Mutating an antibody Fv against a fungal glutathione peroxidase

The Fv covered a patch of glutathione peroxidase from Agaricomycetes where a loop runs into a helix. This surface offered exposed tyrosines, a proline and a methionine, bordered by lysines and an aspartate. All structures and effects on binding described here were computed, and only experiments could confirm them.

Target sequence: MTRADIKERVDKIIEENKVAVFSKSYCPYCMKAKKLLQNNYSDVQTTVLELDTENDGAQIQDYLQEKSGQRTVPNIFIGQKHIGGSSDLADLENEGKLKALMA

Starting Fv: VH: EVKLVESGGGLVQPGGSLTLSCATSGFTFDDYLMYWVRQTPEKRLEWVAYIWPKGDEIYYSDAVKGRFTISRDNAKNTLFLQMSRLKSEDTAVYYCARQYSLELDYWGQGTSVTVSS VL: DVVMTQTPLSLPVSLGDQASISCRSSQSVSSSDFFNNLHWYLQKPGQSPKLLIYKISDRFSGVPDRFSGSGSGTDFTLKISRVEAEDLGVYFCSQSTDDFTFTFGGGTKLEIK

Predicted complex (target, then binder):
Amino acid sequence: MTRADIKERVDKIIEENKVAVFSKSYCPYCMKAKKLLQNNYSDVQTTVLELDTENDGAQIQDYLQEKSGQRTVPNIFIGQKHIGGSSDLADLENEGKLKALMA
Amino acid sequence: EVKLVESGGGLVQPGGSLTLSCATSGFTFDDYLMYWVRQTPEKRLEWVAYIWPKGDEIYYSDAVKGRFTISRDNAKNTLFLQMSRLKSEDTAVYYCARQYSLELDYWGQGTSVTVSS
Amino acid sequence: DVVMTQTPLSLPVSLGDQASISCRSSQSVSSSDFFNNLHWYLQKPGQSPKLLIYKISDRFSGVPDRFSGSGSGTDFTLKISRVEAEDLGVYFCSQSTDDFTFTFGGGTKLEIK
């Protein structure tokens, strides 16, 4: 895929889903984030893209770094806002702030 | 090619100590959750310990908790198991294994530990 | 704790036979649950265990299509449609959980009659 195609794909995923998680299937930090979302927010529209199974996974990560300042996974967006990684998601949940972001 | 090579096994008396090493190559070691799994003389497979990619979360089975220490050196792509206060029940072949998603997709050849007086 | 029960413990076959190995878990495995799942390993004589089937039915890279996994809930089956000499060894089922622990079955030895 071209850089323009990667940008279009990633931006569409973020725009069209309340929660977008860019993930690697072998990453336990990604699993922790997905578990939190499944356990507490299973009713919220969530898309997970497993970058390790994508032919262009590294290029998607490069674009995510360009867009958000973060290349690492999990890379989480809620309501088109960049949330961060697993610890950022957990912090918002523990502070009681995550539910409001899902509205 | 993913390679996992265990070493450090041997014969030790009860109450003794032993450190196992697992040298890895062919993958980005510091991206993966790593396990020690052992196979008893009765051929039962049992997980022993696992360690998260950054070394920031570490877990032990109840059988070894307080006696074994798992660690990793991500600069040298090496996993370790420091075993102390060894018991006859710890006699096994010890395998290093990589977790991909929920499965252990690659295992080393194993290193034999015998605890006998 | 999860208890995995494999049957039979020993399965003598002739080459070319179909073989079927059962695994029963004390804790249900949902086929749709990414975090709680069932896998199969083969340990050939003198070798370490190797991944054969993951997530109930998915063949690991290089595993021939004569191997198939199926099942749901607490009951799972590994089938070999035509046994070859390289298939001999001990087969283990294993349940992974969302706390990253594993429980293994006791093994089924596939051997020549």

Residues are numbered sequentially along each chain, not by an antibody scheme. Binder residues are labelled VH or VL, and the others belong to the target. Each mutant was built from and compared with the incumbent, the best design up to that point.

The first mutant had threonine in place of VH Ser101 and methionine in place of VL Phe34, and was expected to leave affinity about unchanged. Threonine lay against the target's Ser25, as serine had. Methionine reached Lys34 and Gln38, whereas phenylalanine had only grazed Lys34. The added contact brought no evident benefit, and the starting design remained the incumbent.

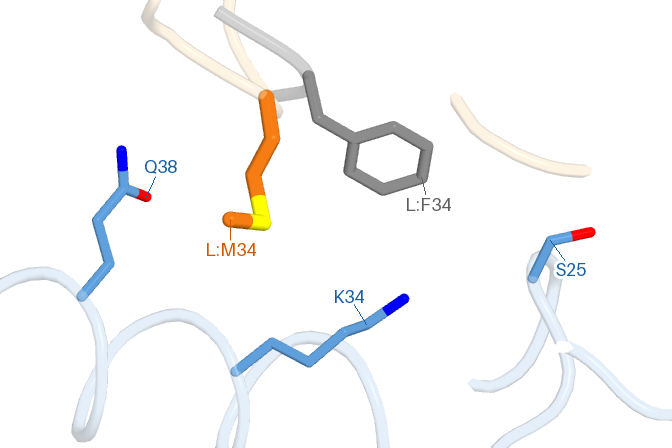
Methionine in place of VL Phe34 near the target's Ser25, Lys34 and Gln38, with the old side chain gray, the new one orange and target residues blue. Here and below, any dashes link polar atoms that lie close in one sampled model; the text counts only contacts that most of the models share.

Tryptophan in place of both VH Pro53 and VL Phe100, with tyrosine in place of VL Phe34, was expected to reduce affinity greatly. No reliable binding arrangement emerged. VH Pro53 had rested on Pro28 and Tyr29, and VL Phe100 on Pro28 and Met31. Larger rings may have crowded this hydrophobic centre, although no single mutation could be blamed.

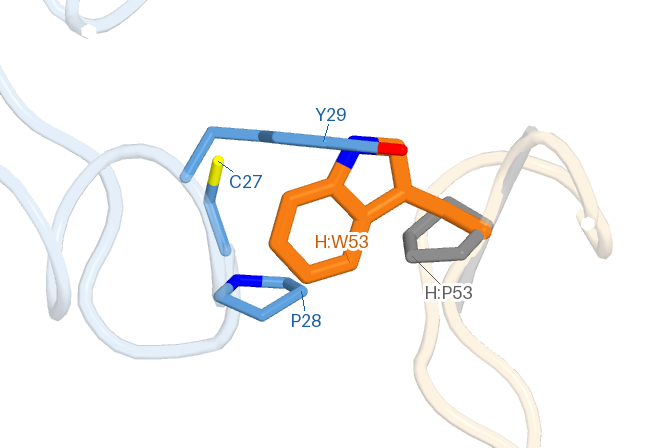
Tryptophan in place of VH Pro53, overlaid on the earlier pose beside the target's Cys27, Pro28 and Tyr29.

With aspartate in place of VH Tyr100 and glutamate in place of VL Asp98, affinity was expected to fall. The tyrosine had lain against Tyr26 and hydrogen-bonded to Asp52. Aspartate kept only a glancing contact with Tyr26 and would bring negative charge toward an acidic residue. Glutamate at VL 98 lost the salt bridge to Lys35 despite retaining the charge, suggesting that length mattered too.

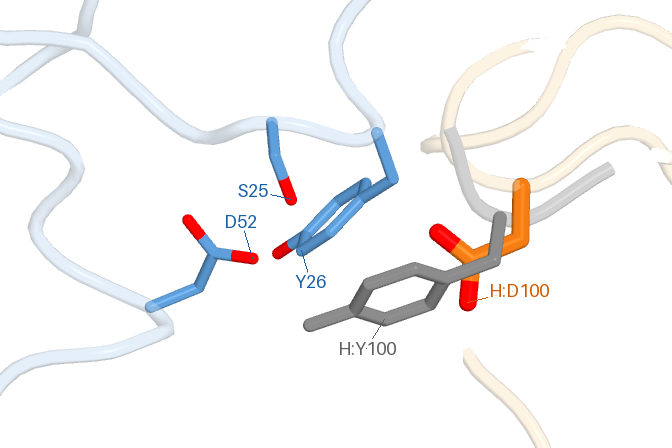
Aspartate in place of VH Tyr100, with the target's Ser25, Tyr26 and Asp52.

Arginine in place of VH Tyr32, together with serine in place of VL Asp98, was expected to reduce affinity. Arginine preserved the contact with Tyr26, and VH Asp31 gained a hydrogen bond to that residue. Serine still touched Lys35 but, being neutral, could not form a salt bridge, a plausible source of the decline.

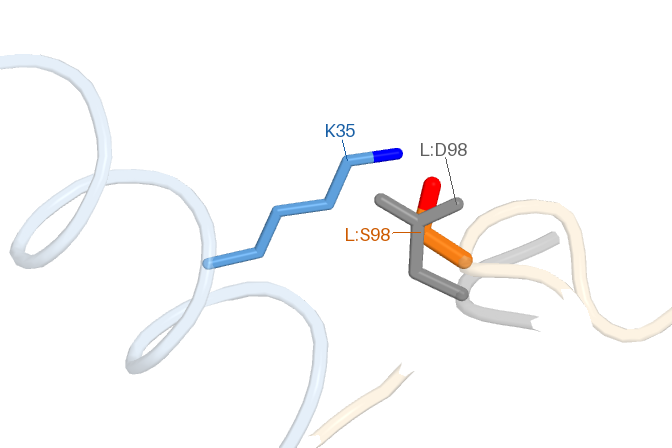
Serine in place of VL Asp98, with the target's Lys35.

Leucine in place of VH Lys54 was then paired with serine in place of VL Asp98, and the predicted affinity dropped. Leucine kept both the packing against Tyr29 and the backbone hydrogen bond to it. At VL 98, a backbone hydrogen bond to Lys35 replaced the salt bridge, again pointing to the lost charge pair as the likelier cost.

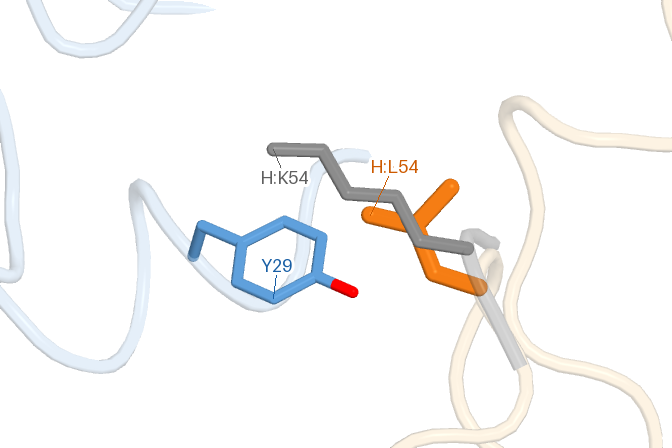
Leucine in place of VH Lys54, with the target's Tyr29.

Glutamate in place of VH Asp31, combined with leucine in place of VH Lys54, was expected to enhance affinity. Aspartate had simply rested against Tyr26, but the longer glutamate hydrogen-bonded to it and reached Lys24 to form a salt bridge. Leucine preserved the Tyr29 interactions, and VL Phe34 settled against Gln38. The new bonds offered the clearest explanation, though removing a positive charge near a lysine-rich surface may also have helped. This mutant became the incumbent.

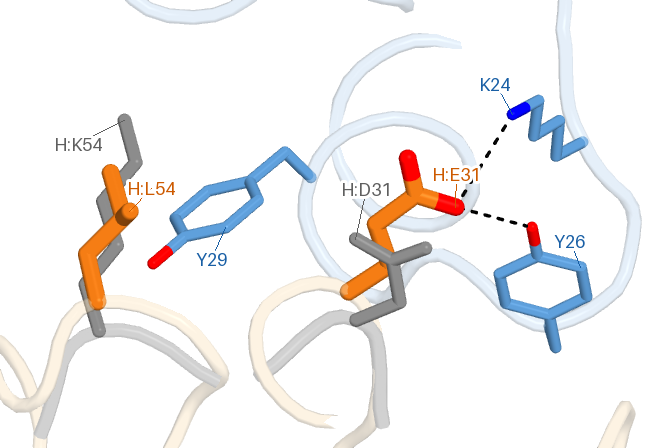
Glutamate in place of VH Asp31 and leucine in place of VH Lys54, with the target's Lys24, Tyr26 and Tyr29.

Next came lysine in place of VH Glu31 and aspartate in place of VH Tyr100, which were expected to reduce affinity sharply. The complex could not be modelled with confidence. In the old arrangement, lysine would have faced Lys24 and aspartate would have faced Asp52, so two attractions may have become repulsions.

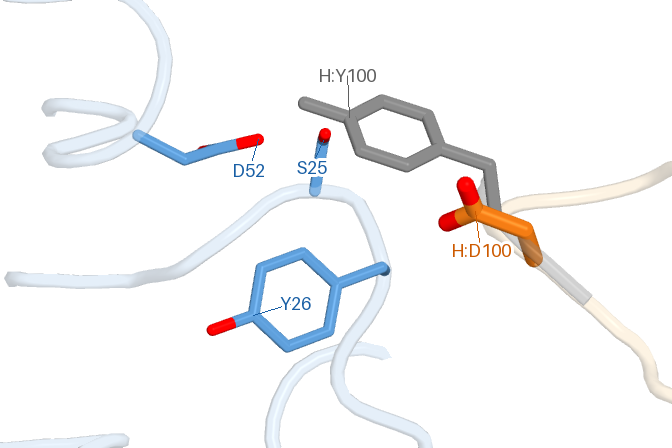
Aspartate in place of VH Tyr100, shown with the target's Ser25, Tyr26 and Asp52.

Glycine in place of VH Ser101 and glutamate in place of VL Phe34 were expected to have little effect on affinity. Glycine, like serine in the incumbent, only brushed Ser25, Tyr26 and Met31. Glutamate gave up the Gln38 contact and found no lasting partner. Neither original side chain appeared essential, and the incumbent stayed.

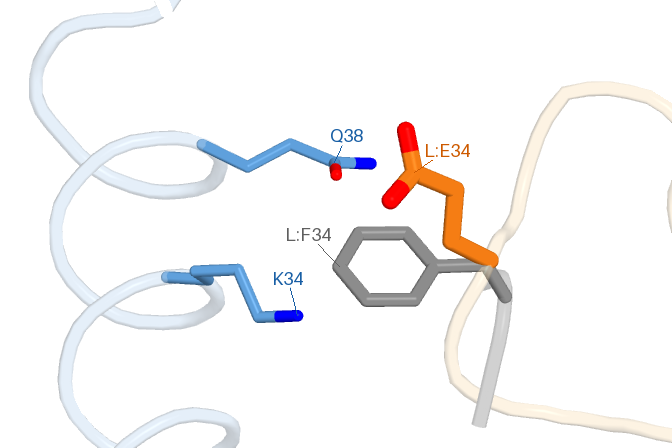
Glutamate in place of VL Phe34, with the target's Lys34 and Gln38.

A mutant with glutamate in place of VH Pro53, serine in place of VH Glu57 and methionine in place of VH Tyr100 was expected to lose much of its affinity. Its position on the target was uncertain. The mutations put a charge where proline had met Pro28 and Tyr29, removed the salt-bridge partner of Lys32, and took away the hydroxyl that had bonded to Asp52. Any of these could have contributed.

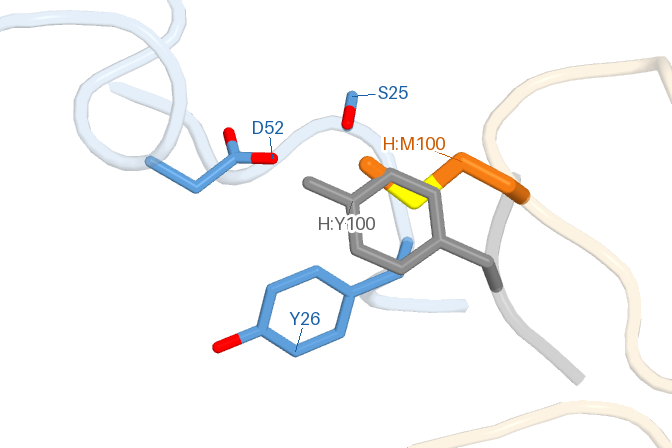
Methionine in place of VH Tyr100, with the target's Ser25, Tyr26 and Asp52.

Methionine in place of VH Trp52 and tryptophan in place of VH Pro53 were expected to reduce affinity severely. No dependable model of the complex resulted. Both original residues had fitted against Pro28 and Tyr29. Moving the large ring one position along, while losing proline's backbone constraint, probably spoiled that fit.

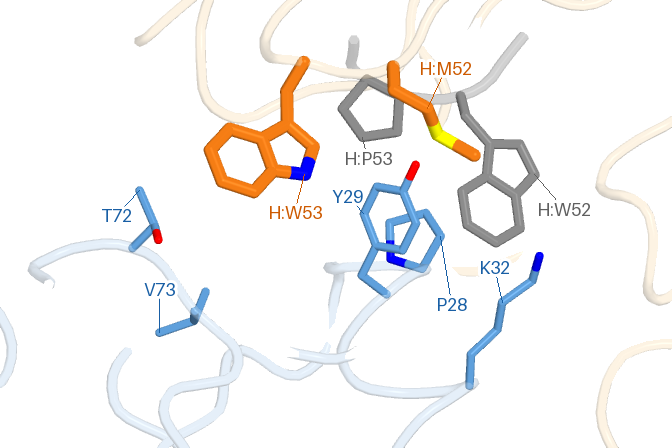
Tryptophan in place of VH Pro53 and methionine in place of VH Trp52, with the target's Pro28, Tyr29, Lys32, Thr72 and Val73.

For leucine in place of both VH Pro53 and VL Phe35, the expectation was reduced affinity. Each leucine kept its predecessor's partners: Pro28 and Tyr29 for VH 53, Met31 and Lys35 for VL 35. Elsewhere, however, VH Leu54 lost its packing and backbone hydrogen bond with Tyr29, and VH Glu31 lost its salt bridge to Lys24. Proline may therefore have helped position its neighbours, although the VL mutation could have shared responsibility.

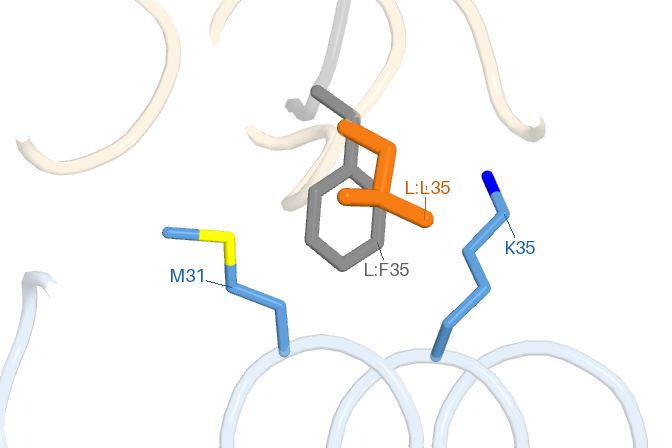
Leucine in place of VL Phe35, with the target's Met31 and Lys35.

Valine in place of VH Trp52, isoleucine in place of VH Tyr100 and tryptophan in place of VL Asp98 were together expected to reduce affinity greatly. The Fv could not be placed reliably. The branched side chains presumably could not replace the broad rings against Pro28, Tyr29 and Tyr26, while the groups that had bonded to Asp52 and Lys35 were gone.

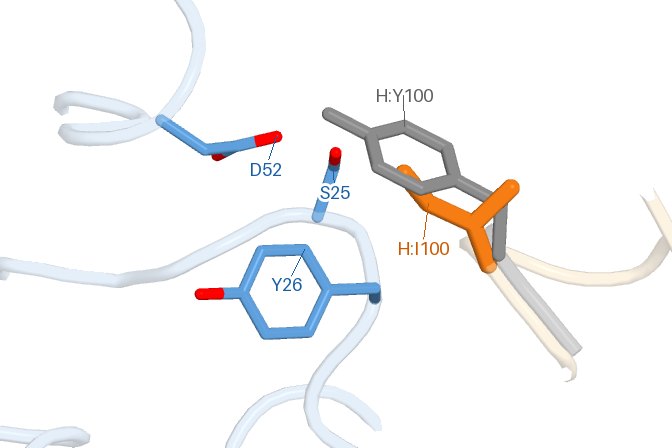
Isoleucine in place of VH Tyr100, overlaid on the earlier pose with the target's Ser25, Tyr26 and Asp52.

Isoleucine in place of VH Tyr100 and leucine in place of VL Phe100 were expected to cause a large fall in affinity. Isoleucine still touched Tyr26 but could not hydrogen-bond to Asp52. Leucine lost phenylalanine's hold on Pro28 and Met31, and a new contact between VL Phe34 and Met31 did not compensate. Hydrophobicity alone was apparently insufficient without the right reach and shape.

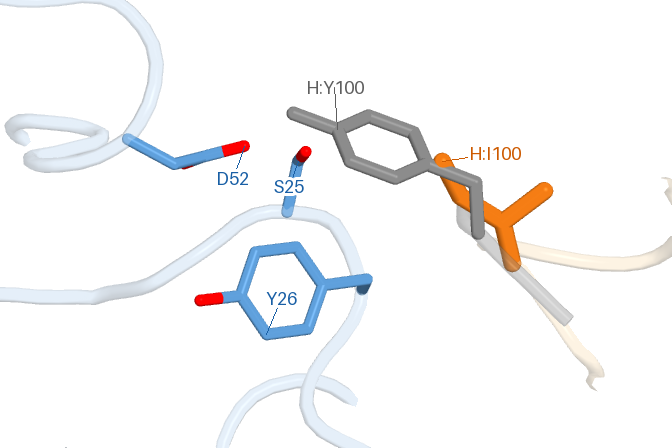
Isoleucine in place of VH Tyr100, with the target's Ser25, Tyr26 and Asp52.

With glycine in place of VH Ser101 and threonine in place of VL Phe102, affinity was expected to rise. Glycine exchanged serine's light contacts for a hydrogen bond between its backbone and that of Tyr26. VH Tyr100 gained a hydrogen bond to Ser25, and VH Leu102 came to rest on Met31. VL 102 had no stable target contact before or after. Because the same glycine had brought no gain in an earlier pairing, threonine may have helped indirectly, perhaps by letting CDR-H3 settle differently. This mutant became the incumbent.

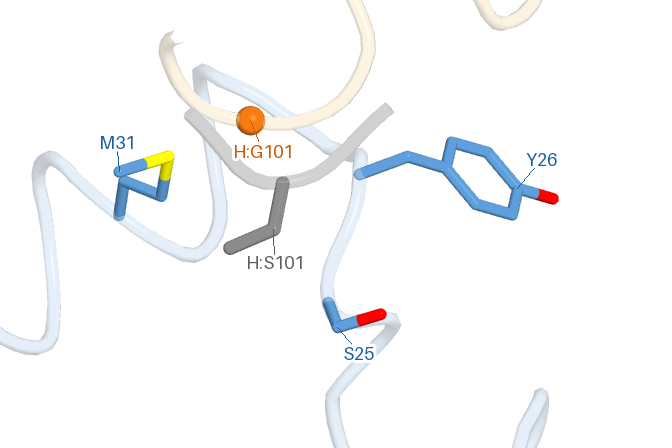
Glycine in place of VH Ser101, with the target's Ser25, Tyr26 and Met31.

Asparagine in place of VH Gln99, glutamate in place of VL Phe34 and serine in place of VL Asn37 were expected to enhance affinity. Before and after, VH 99 only grazed Tyr26, VL 34 only grazed Gln38, and VL 37 made no persistent contact. VL Phe35 gained contact with Gln38, while VH Gly101 lost its backbone hydrogen bond to Tyr26. These contacts did not readily explain the improvement, but the mutations were kept.

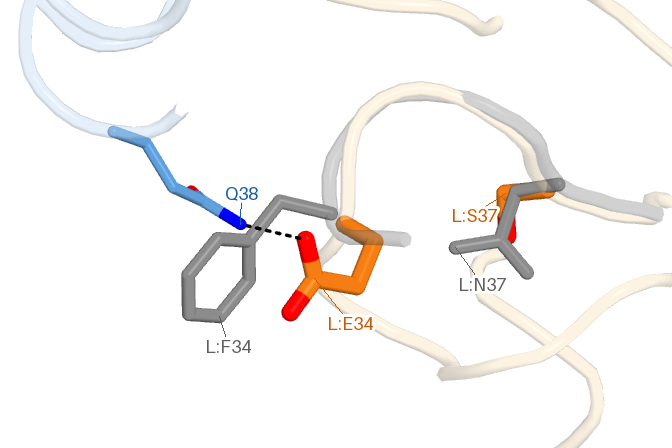
Glutamate in place of VL Phe34 and serine in place of VL Asn37, with the target's Gln38.

That mutant was the best overall, with a confidently modelled interface and a predicted affinity far above the starting design's. It carried VH Glu31, Leu54, Asn99 and Gly101, and VL Glu34, Ser37 and Thr102.

Final Fv: VH: EVKLVESGGGLVQPGGSLTLSCATSGFTFDEYLMYWVRQTPEKRLEWVAYIWPLGDEIYYSDAVKGRFTISRDNAKNTLFLQMSRLKSEDTAVYYCARNYGLELDYWGQGTSVTVSS VL: DVVMTQTPLSLPVSLGDQASISCRSSQSVSSSDEFNSLHWYLQKPGQSPKLLIYKISDRFSGVPDRFSGSGSGTDFTLKISRVEAEDLGVYFCSQSTDDFTTTFGGGTKLEIK

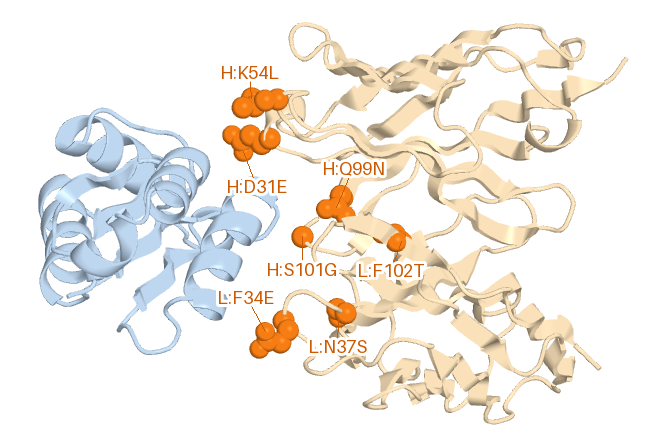
The final complex, with the target pale blue, the binder pale orange and the side chains that differ from the start as orange spheres.

The predictions favored aromatic and hydrophobic cover over the middle of this site. VH Trp52 and Pro53 fitted against Pro28 and Tyr29, assisted by VH Leu33 on Pro28 and VH Leu54 and Asp56 on Tyr29. VL Phe100 spanned Pro28 and Met31, and VL Phe35 and VH Leu102 also covered Met31. VH Tyr32 and Tyr100 met Tyr26, with Tyr100 also hydrogen-bonding to Asp52. Around the edge, the models favored acids of suitable length: glutamate at VH 31 for Lys24, glutamate at VH 57 for Lys32, and aspartate at VL 98 for Lys35. VH 101 accepted small residues, and VL 34 tolerated varied ones.

Although mutations were never tested singly, the predictions argued against replacing VH Pro53, exchanging the central rings for aliphatic side chains, giving up the salt bridges, or placing like charges opposite Lys24 and Asp52.